# Mutating a minibinder against an integrating conjugative element protein

The surface this binder covers is a stretch of helices, mixing nonpolar and charged side chains, with an exposed strand edge nearby. It belongs to the target, a Pasteurellaceae integrating conjugative element protein of the TIGR03757 family. The 92-residue minibinder has four helices and a short terminal strand.

Target sequence: MKKKSYFYSYLAFLIGSTTQLSFANTEPNISVYTTLAYRIENPELATQIYYLDKVEQIENWLSQRFSRDPRIAEQQAKALLNSPQWAEKEKALKESYTGVISGWQNGIKKVPAVLFQSSNGDNAIIYGETNISKAKQLWQQWNQHRGKIQ

Starting binder: MEEFTEEERETIAELADDPPSGLKYLVIMRVAAKKAGSSELRERGRRIYDALNERIDLGLSFEEMEAAFDAAEERYAGAEPSDEVEIVRADD

The two are predicted to dock like this:
Amino acid sequence: MKKKSYFYSYLAFLIGSTTQLSFANTEPNISVYTTLAYRIENPELATQIYYLDKVEQIENWLSQRFSRDPRIAEQQAKALLNSPQWAEKEKALKESYTGVISGWQNGIKKVPAVLFQSSNGDNAIIYGETNISKAKQLWQQWNQHRGKIQ
Amino acid sequence: MEEFTEEERETIAELADDPPSGLKYLVIMRVAAKKAGSSELRERGRRIYDALNERIDLGLSFEEMEAAFDAAEERYAGAEPSDEVEIVRADD
């Protein structure tokens, strides 16, 4: 059974909106890989946005809480698994880890990056562009020049 | 797997109820082992992660997860803004 993504509101997935004319499977999946240092413009056009810089912050926070004695560190780690302090960090960690795994699997080499995946054209990674509307136009033009789409 | 304490078995059972918990466990144990400089602690963490992954498919091996996090530290840390836009083909 396929999981639904509830991290993005359901708005973008309603087919048949009165203001939108689209064909099924014609829109690319648009994944953004960034840090908090890069403001994303027109983020509503992205399928998902991953902020990758939170992993290091969380790992540093954890490291400050652990002893250099392995036995004590193990006990601290076990205690932390169920602690309320961790619950807030866990949410941020989950979001960042999903992005890190996705970026690694899709060959993202640097940030900011916008990954376009589509059945209608060639997939591409666009680096250095933080405006998702402009990135989409560039991807469309790139595919048009290659004869892949109109 | 065969030498899990009762406490470790309880931990595995609790984490198996929540699939994202395997990632949580990996990170916590990874950082603890690195802070202590302990290959023994890392190996203990790996064994628990592998037991979870056998019960609930987490999608990546322990080693693949480590590789992903290592790559993130190398690739995304210190990224500089760029005015230069680059398009590269992504396979598949």

All structures and binding effects here come from computation, not experiment. Each design is compared with the baseline, the best design so far, and its mutations carry forward only if it becomes the new baseline.

## E80T

Q: What does E80T, in the loop after helix 4, do?

A: Predicted affinity holds steady. E80 makes a backbone hydrogen bond to target Y38, whereas threonine only grazes that residue, so the bond appears dispensable.

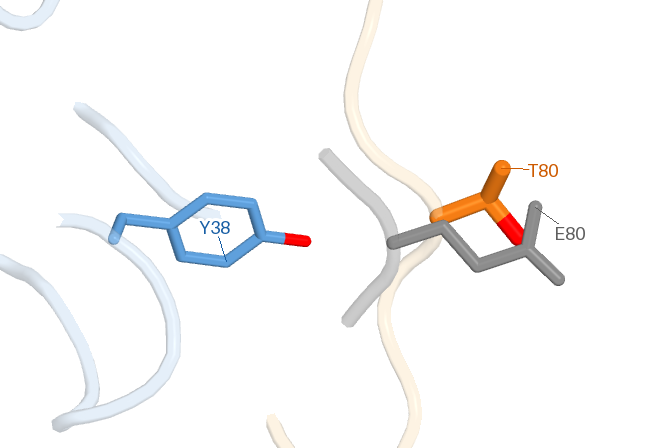
E80T near target Y38, with the old side chain gray, the new one orange and target residues blue. Only one of the repeated predictions is pictured each time, with dashes for its possible hydrogen bonds; the text goes by what most predictions agree on, which may be fewer bonds.

## E86Q

Q: How does E86Q fare in the binder's strand?

A: The modelled interaction is about as strong as before. A hydrogen bond replaces the salt bridge with target K110, while backbone pairing and packing with target Y127 persist. The charge seems optional.

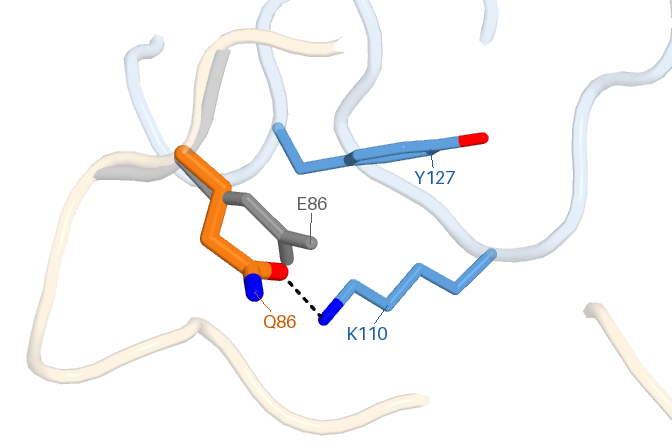
E86Q with target K110 and Y127.

## Y76D

Q: What follows from Y76D in helix 4?

A: Predicted affinity hardly moves. Tyrosine packs against target L52, I108, K110 and V111 and hydrogen-bonds to the I108 backbone. Aspartate gives this up and sits near the like charge of target E56. New packing by binder R75 and I28 may compensate.

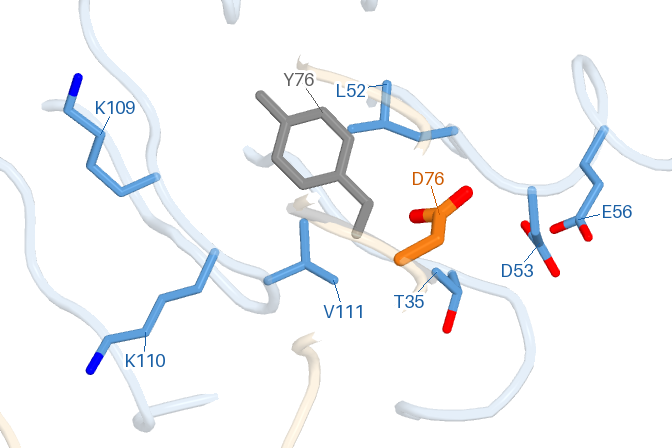
Y76D among target L52, E56, K110 and V111.

## A68D and E80Q

Q: How do A68D, in helix 4, and E80Q work together?

A: They make a poorer predicted binder. D68 keeps alanine's packing on target W104 and adds a hydrogen bond, but Q80 loses the bond to target Y38, and binder E7 loses its salt bridge with target K78. Burying a charge beside tryptophan may be costly, though neither mutation is tested alone.

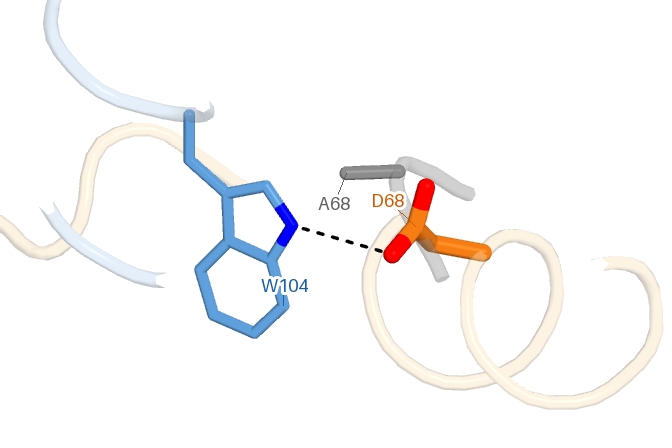
A68D beside target W104, with the old binder laid onto the new pose.

## E7M

Q: Does E7M in helix 1 change anything?

A: The modelled interaction stays level. Methionine still lies against target K78 but cannot form glutamate's salt bridge, suggesting that this ion pair adds little.

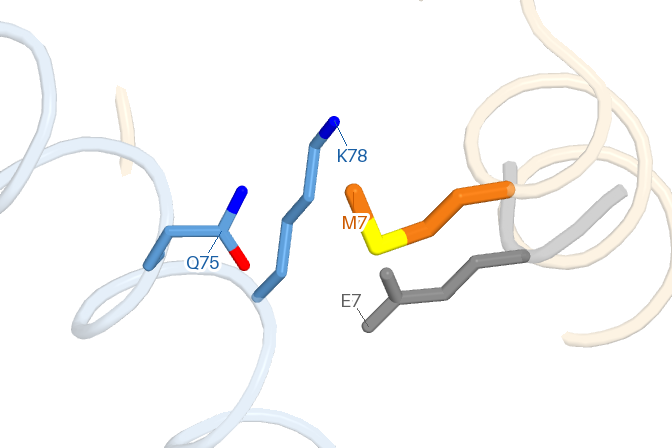
E7M near target Q75 and K78.

## L41K

Q: What happens with L41K in helix 3?

A: Predicted affinity falls sharply. Leucine rests on target E74; lysine forms a salt bridge with it and touches target P70. Meanwhile, binder S38 loses its packing on P70, and binder R44 its packing on E74. The new ion pair probably cannot repay the disturbed fit.

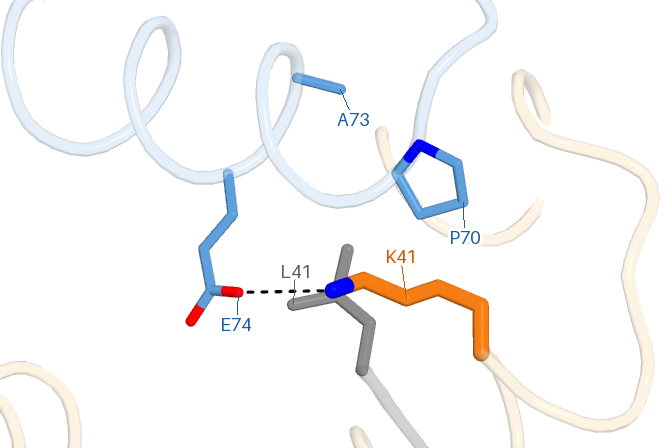
L41K with target P70, A73 and E74.

## L23W

Q: How does helix 2 respond to L23W?

A: This is a comparable predicted binder. Leucine touches target I101, while tryptophan reaches target L93 and K94 instead, apparently trading one nonpolar contact for another.

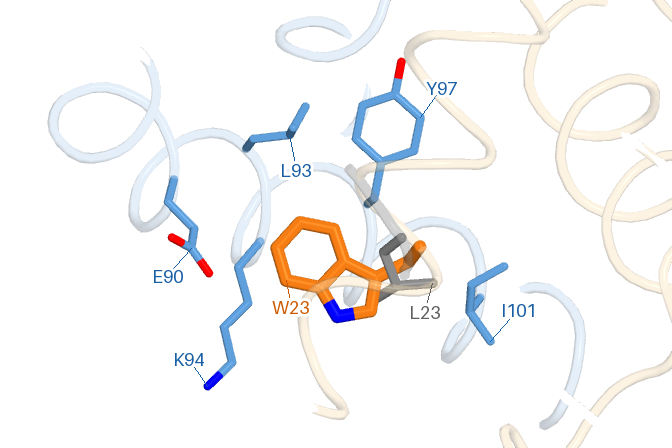
L23W near target L93, K94 and I101.

## I28L

Q: What comes of I28L, also in helix 2?

A: Predicted affinity is essentially unchanged. Leucine retains isoleucine's contacts with target L62, A77, L81 and W86 and adds L80. This hydrophobic patch seems to accept either shape.

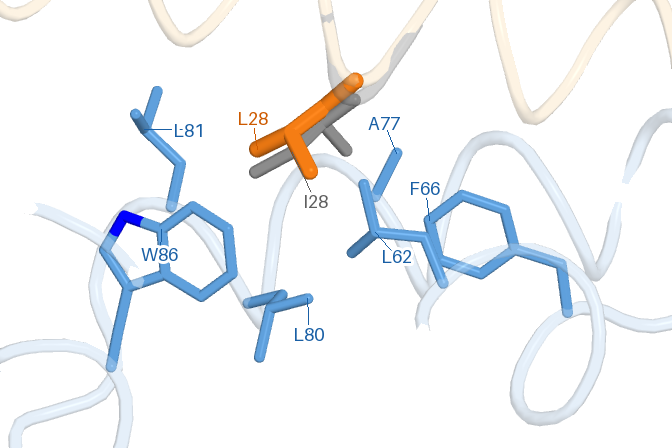
I28L among target L62, A77, L80, L81 and W86.

## L60Y

Q: What does L60Y do in the loop before helix 4?

A: The modelled interaction gets stronger, making this the new baseline. Leucine packs only against target I101. Tyrosine keeps that contact, extends to target F7 and Q105, and hydrogen-bonds to Q105. A larger ring with a polar tip plausibly suits this partly polar spot.

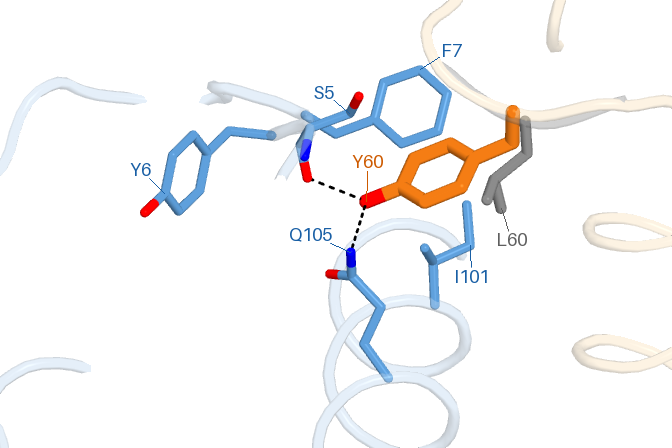
L60Y with target F7, I101 and Q105.

## E7Q and K35R

Q: What is the effect of E7Q with K35R in helix 2?

A: Predicted affinity falls. Q7 loses the salt bridge and most contact with target K78. K35 hydrogen-bonds to the backbone of target S63 and F66; arginine keeps only the F66 bond and lies near the positive target R68. Since E7M is tolerated, K35R is the likelier cause, though this is unproven.

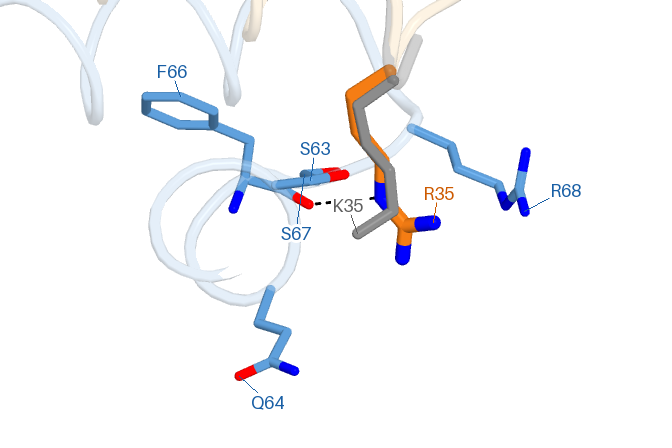
K35R near target S63, F66 and R68.

## Y60Q and D92Q

Q: How does Y60Q fare alongside D92Q at the binder's C-terminus?

A: The result is a poorer predicted binder. Q60 gives up tyrosine's packing and its hydrogen bond to target Q105. Residue 92 has only glancing contacts before and after, so the missing ring is the more plausible explanation.

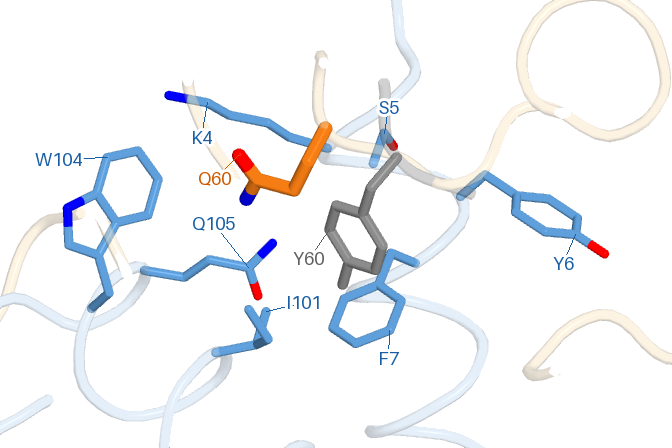
Y60Q near target F7, I101 and Q105.

## K34Y

Q: What does K34Y in helix 2 bring?

A: The modelled interaction gets weaker. Lysine only brushes target E59, and tyrosine finds no stable partner. Losing a positive charge near that glutamate may matter, but the contacts explain little.

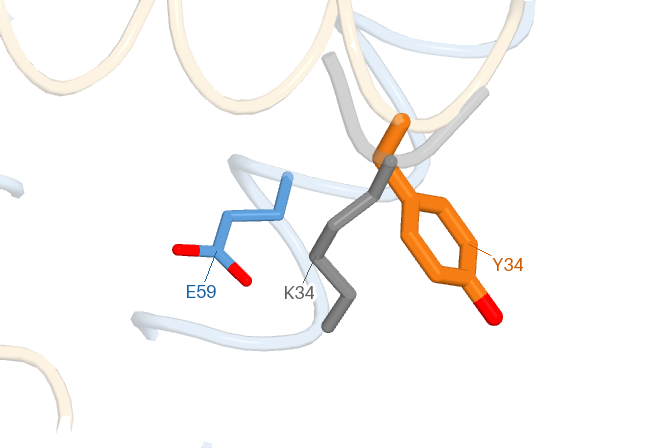
K34Y near target E59.

## R75K

Q: How does R75K in helix 4 turn out?

A: Predicted affinity drops. Arginine packs against target K109 despite their like charges, while lysine scarcely reaches K109 or K110. It may keep the repulsion without the packing.

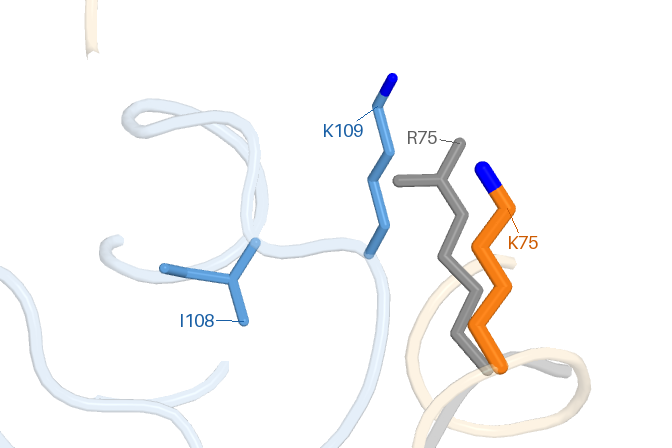
R75K near target I108 and K109.

## R75A and E80P

Q: What happens when R75A accompanies E80P?

A: This is a better predicted binder, and both mutations join the baseline. Alanine removes the positive charge beside target K109 and packs on target K110. Residue 80 barely meets target Y38 in either form. Binder Y76 shifts from target I108 and K110 toward D53 and E56, and binder Y60 gains target W104. Charge relief or a stiffer loop could be responsible; the pair cannot be separated.

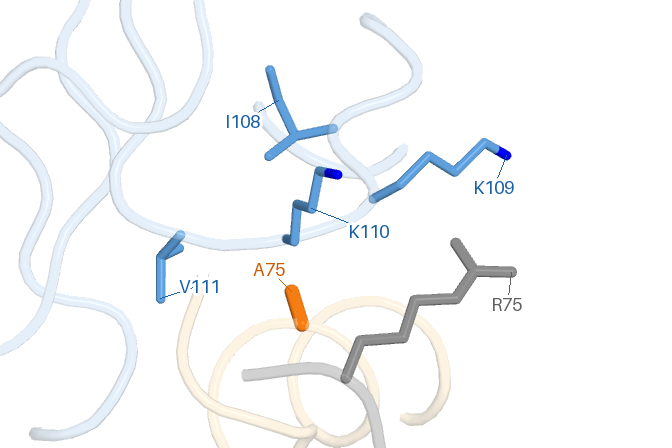
R75A with target I108, K109, K110 and V111.

## L23R and E74W

Q: What follows from L23R with E74W in helix 4?

A: The modelled interaction gets much weaker. In this baseline, L23 packs on target L93 and Y97, whereas arginine makes no lasting contact. Binder residue 74 goes from skimming target K109 to packing on I108, while binder A75 loses target K110. A charge probably suits the nonpolar site at 23 poorly, but tryptophan may share the blame.

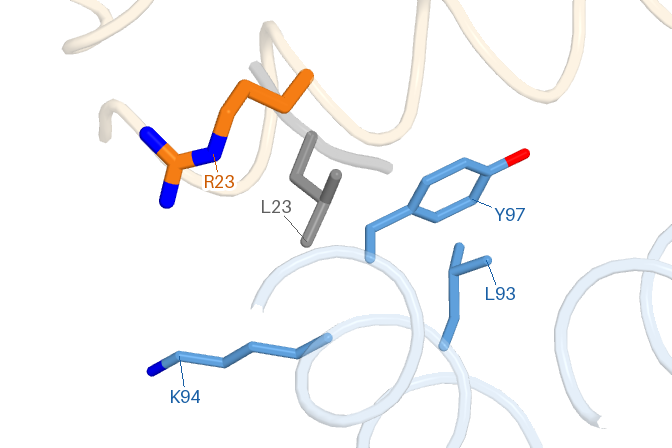
L23R near target L93, K94 and Y97.

## E86I

Q: How does the strand respond to E86I?

A: Predicted affinity stays about the same. Isoleucine loses the salt bridge with target K110 and the packing on target Y127, yet the backbone hydrogen bond to Y127 survives. As with E86Q, strand pairing appears to matter more than the side chain.

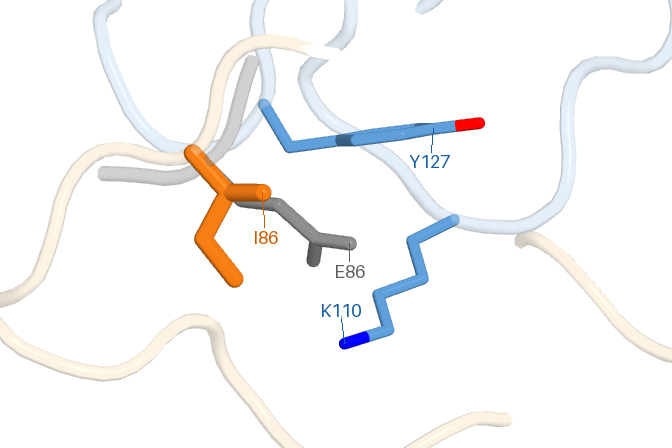
E86I with target K110 and Y127.

## A67V and A75I

Q: What do A67V and A75I do to helix 4?

A: They give a far poorer predicted binder. V67 still contacts target W104, and I75 adds target K109 to alanine's K110 contact. However, binder Y60 loses W104, and binder L23 and K24 lose target L93. These bulkier, beta-branched residues may strain the helix or displace it, and either could be responsible.

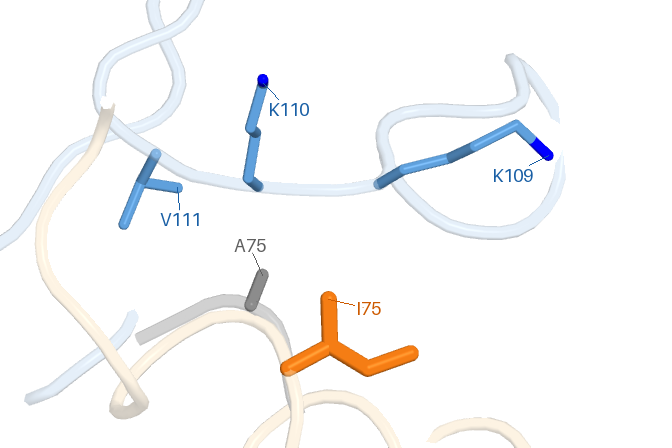
A75I beside target K109, K110 and V111.

## P20T

Q: What does P20T do at the start of helix 2?

A: Predicted affinity rises, and the mutation is kept. Proline packs on target E90; threonine contacts both E90 and K94. A small polar residue may suit this charged rim, even though binder D18 now sits near the like charge of E90.

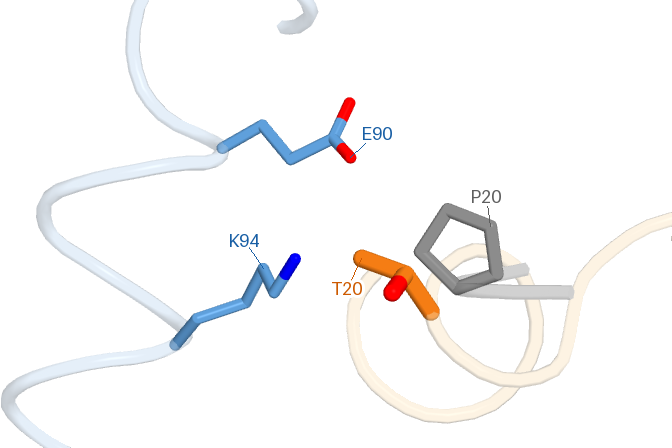
P20T with target E90 and K94.

## What this target wants

The best design carries P20T, L60Y, R75A and E80P and is a far better predicted binder than the starting one.

Final binder: MEEFTEEERETIAELADDPTSGLKYLVIMRVAAKKAGSSELRERGRRIYDALNERIDLGYSFEEMEAAFDAAEEAYAGAPPSDEVEIVRADD

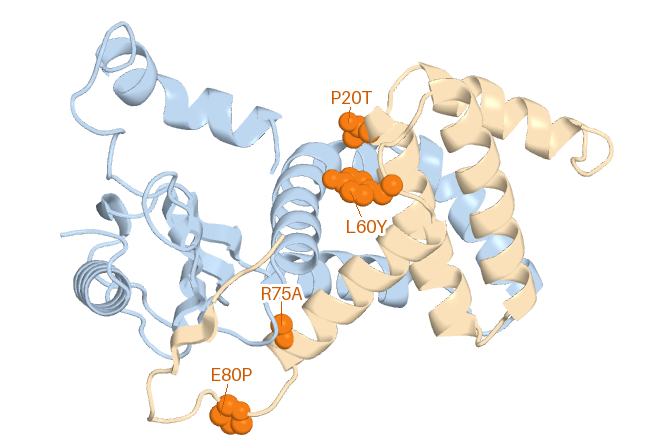
The final complex, with the target pale blue, the binder pale orange and side chains that differ from the start as orange spheres.

The predictions favor a nonpolar face on helix 2, where binder L23, V27, I28 and V31 cover target L62, F66, L81, W86 and L93. Position 23 also accepts tryptophan, and 28 accepts leucine. Around that face, they favor threonine at 20, lysine at 34, leucine at 41 and probably lysine at 35.

Near target I101, W104 and Q105, the preferred binder residue is tyrosine at 60, which both packs and hydrogen-bonds. Alanines at 67, 68 and 75, with proline at 80, also appear favorable, though that evidence comes from paired mutations. The binder's strand pairs through its backbone with target N123, I125 and Y127, and the salt bridges from binder positions 7 and 86 look expendable.

The predictions argue against lysine at 41 or 75 and tyrosine at 34 and, less certainly, against charge at 23 or 68 and added bulk at 67 or 75.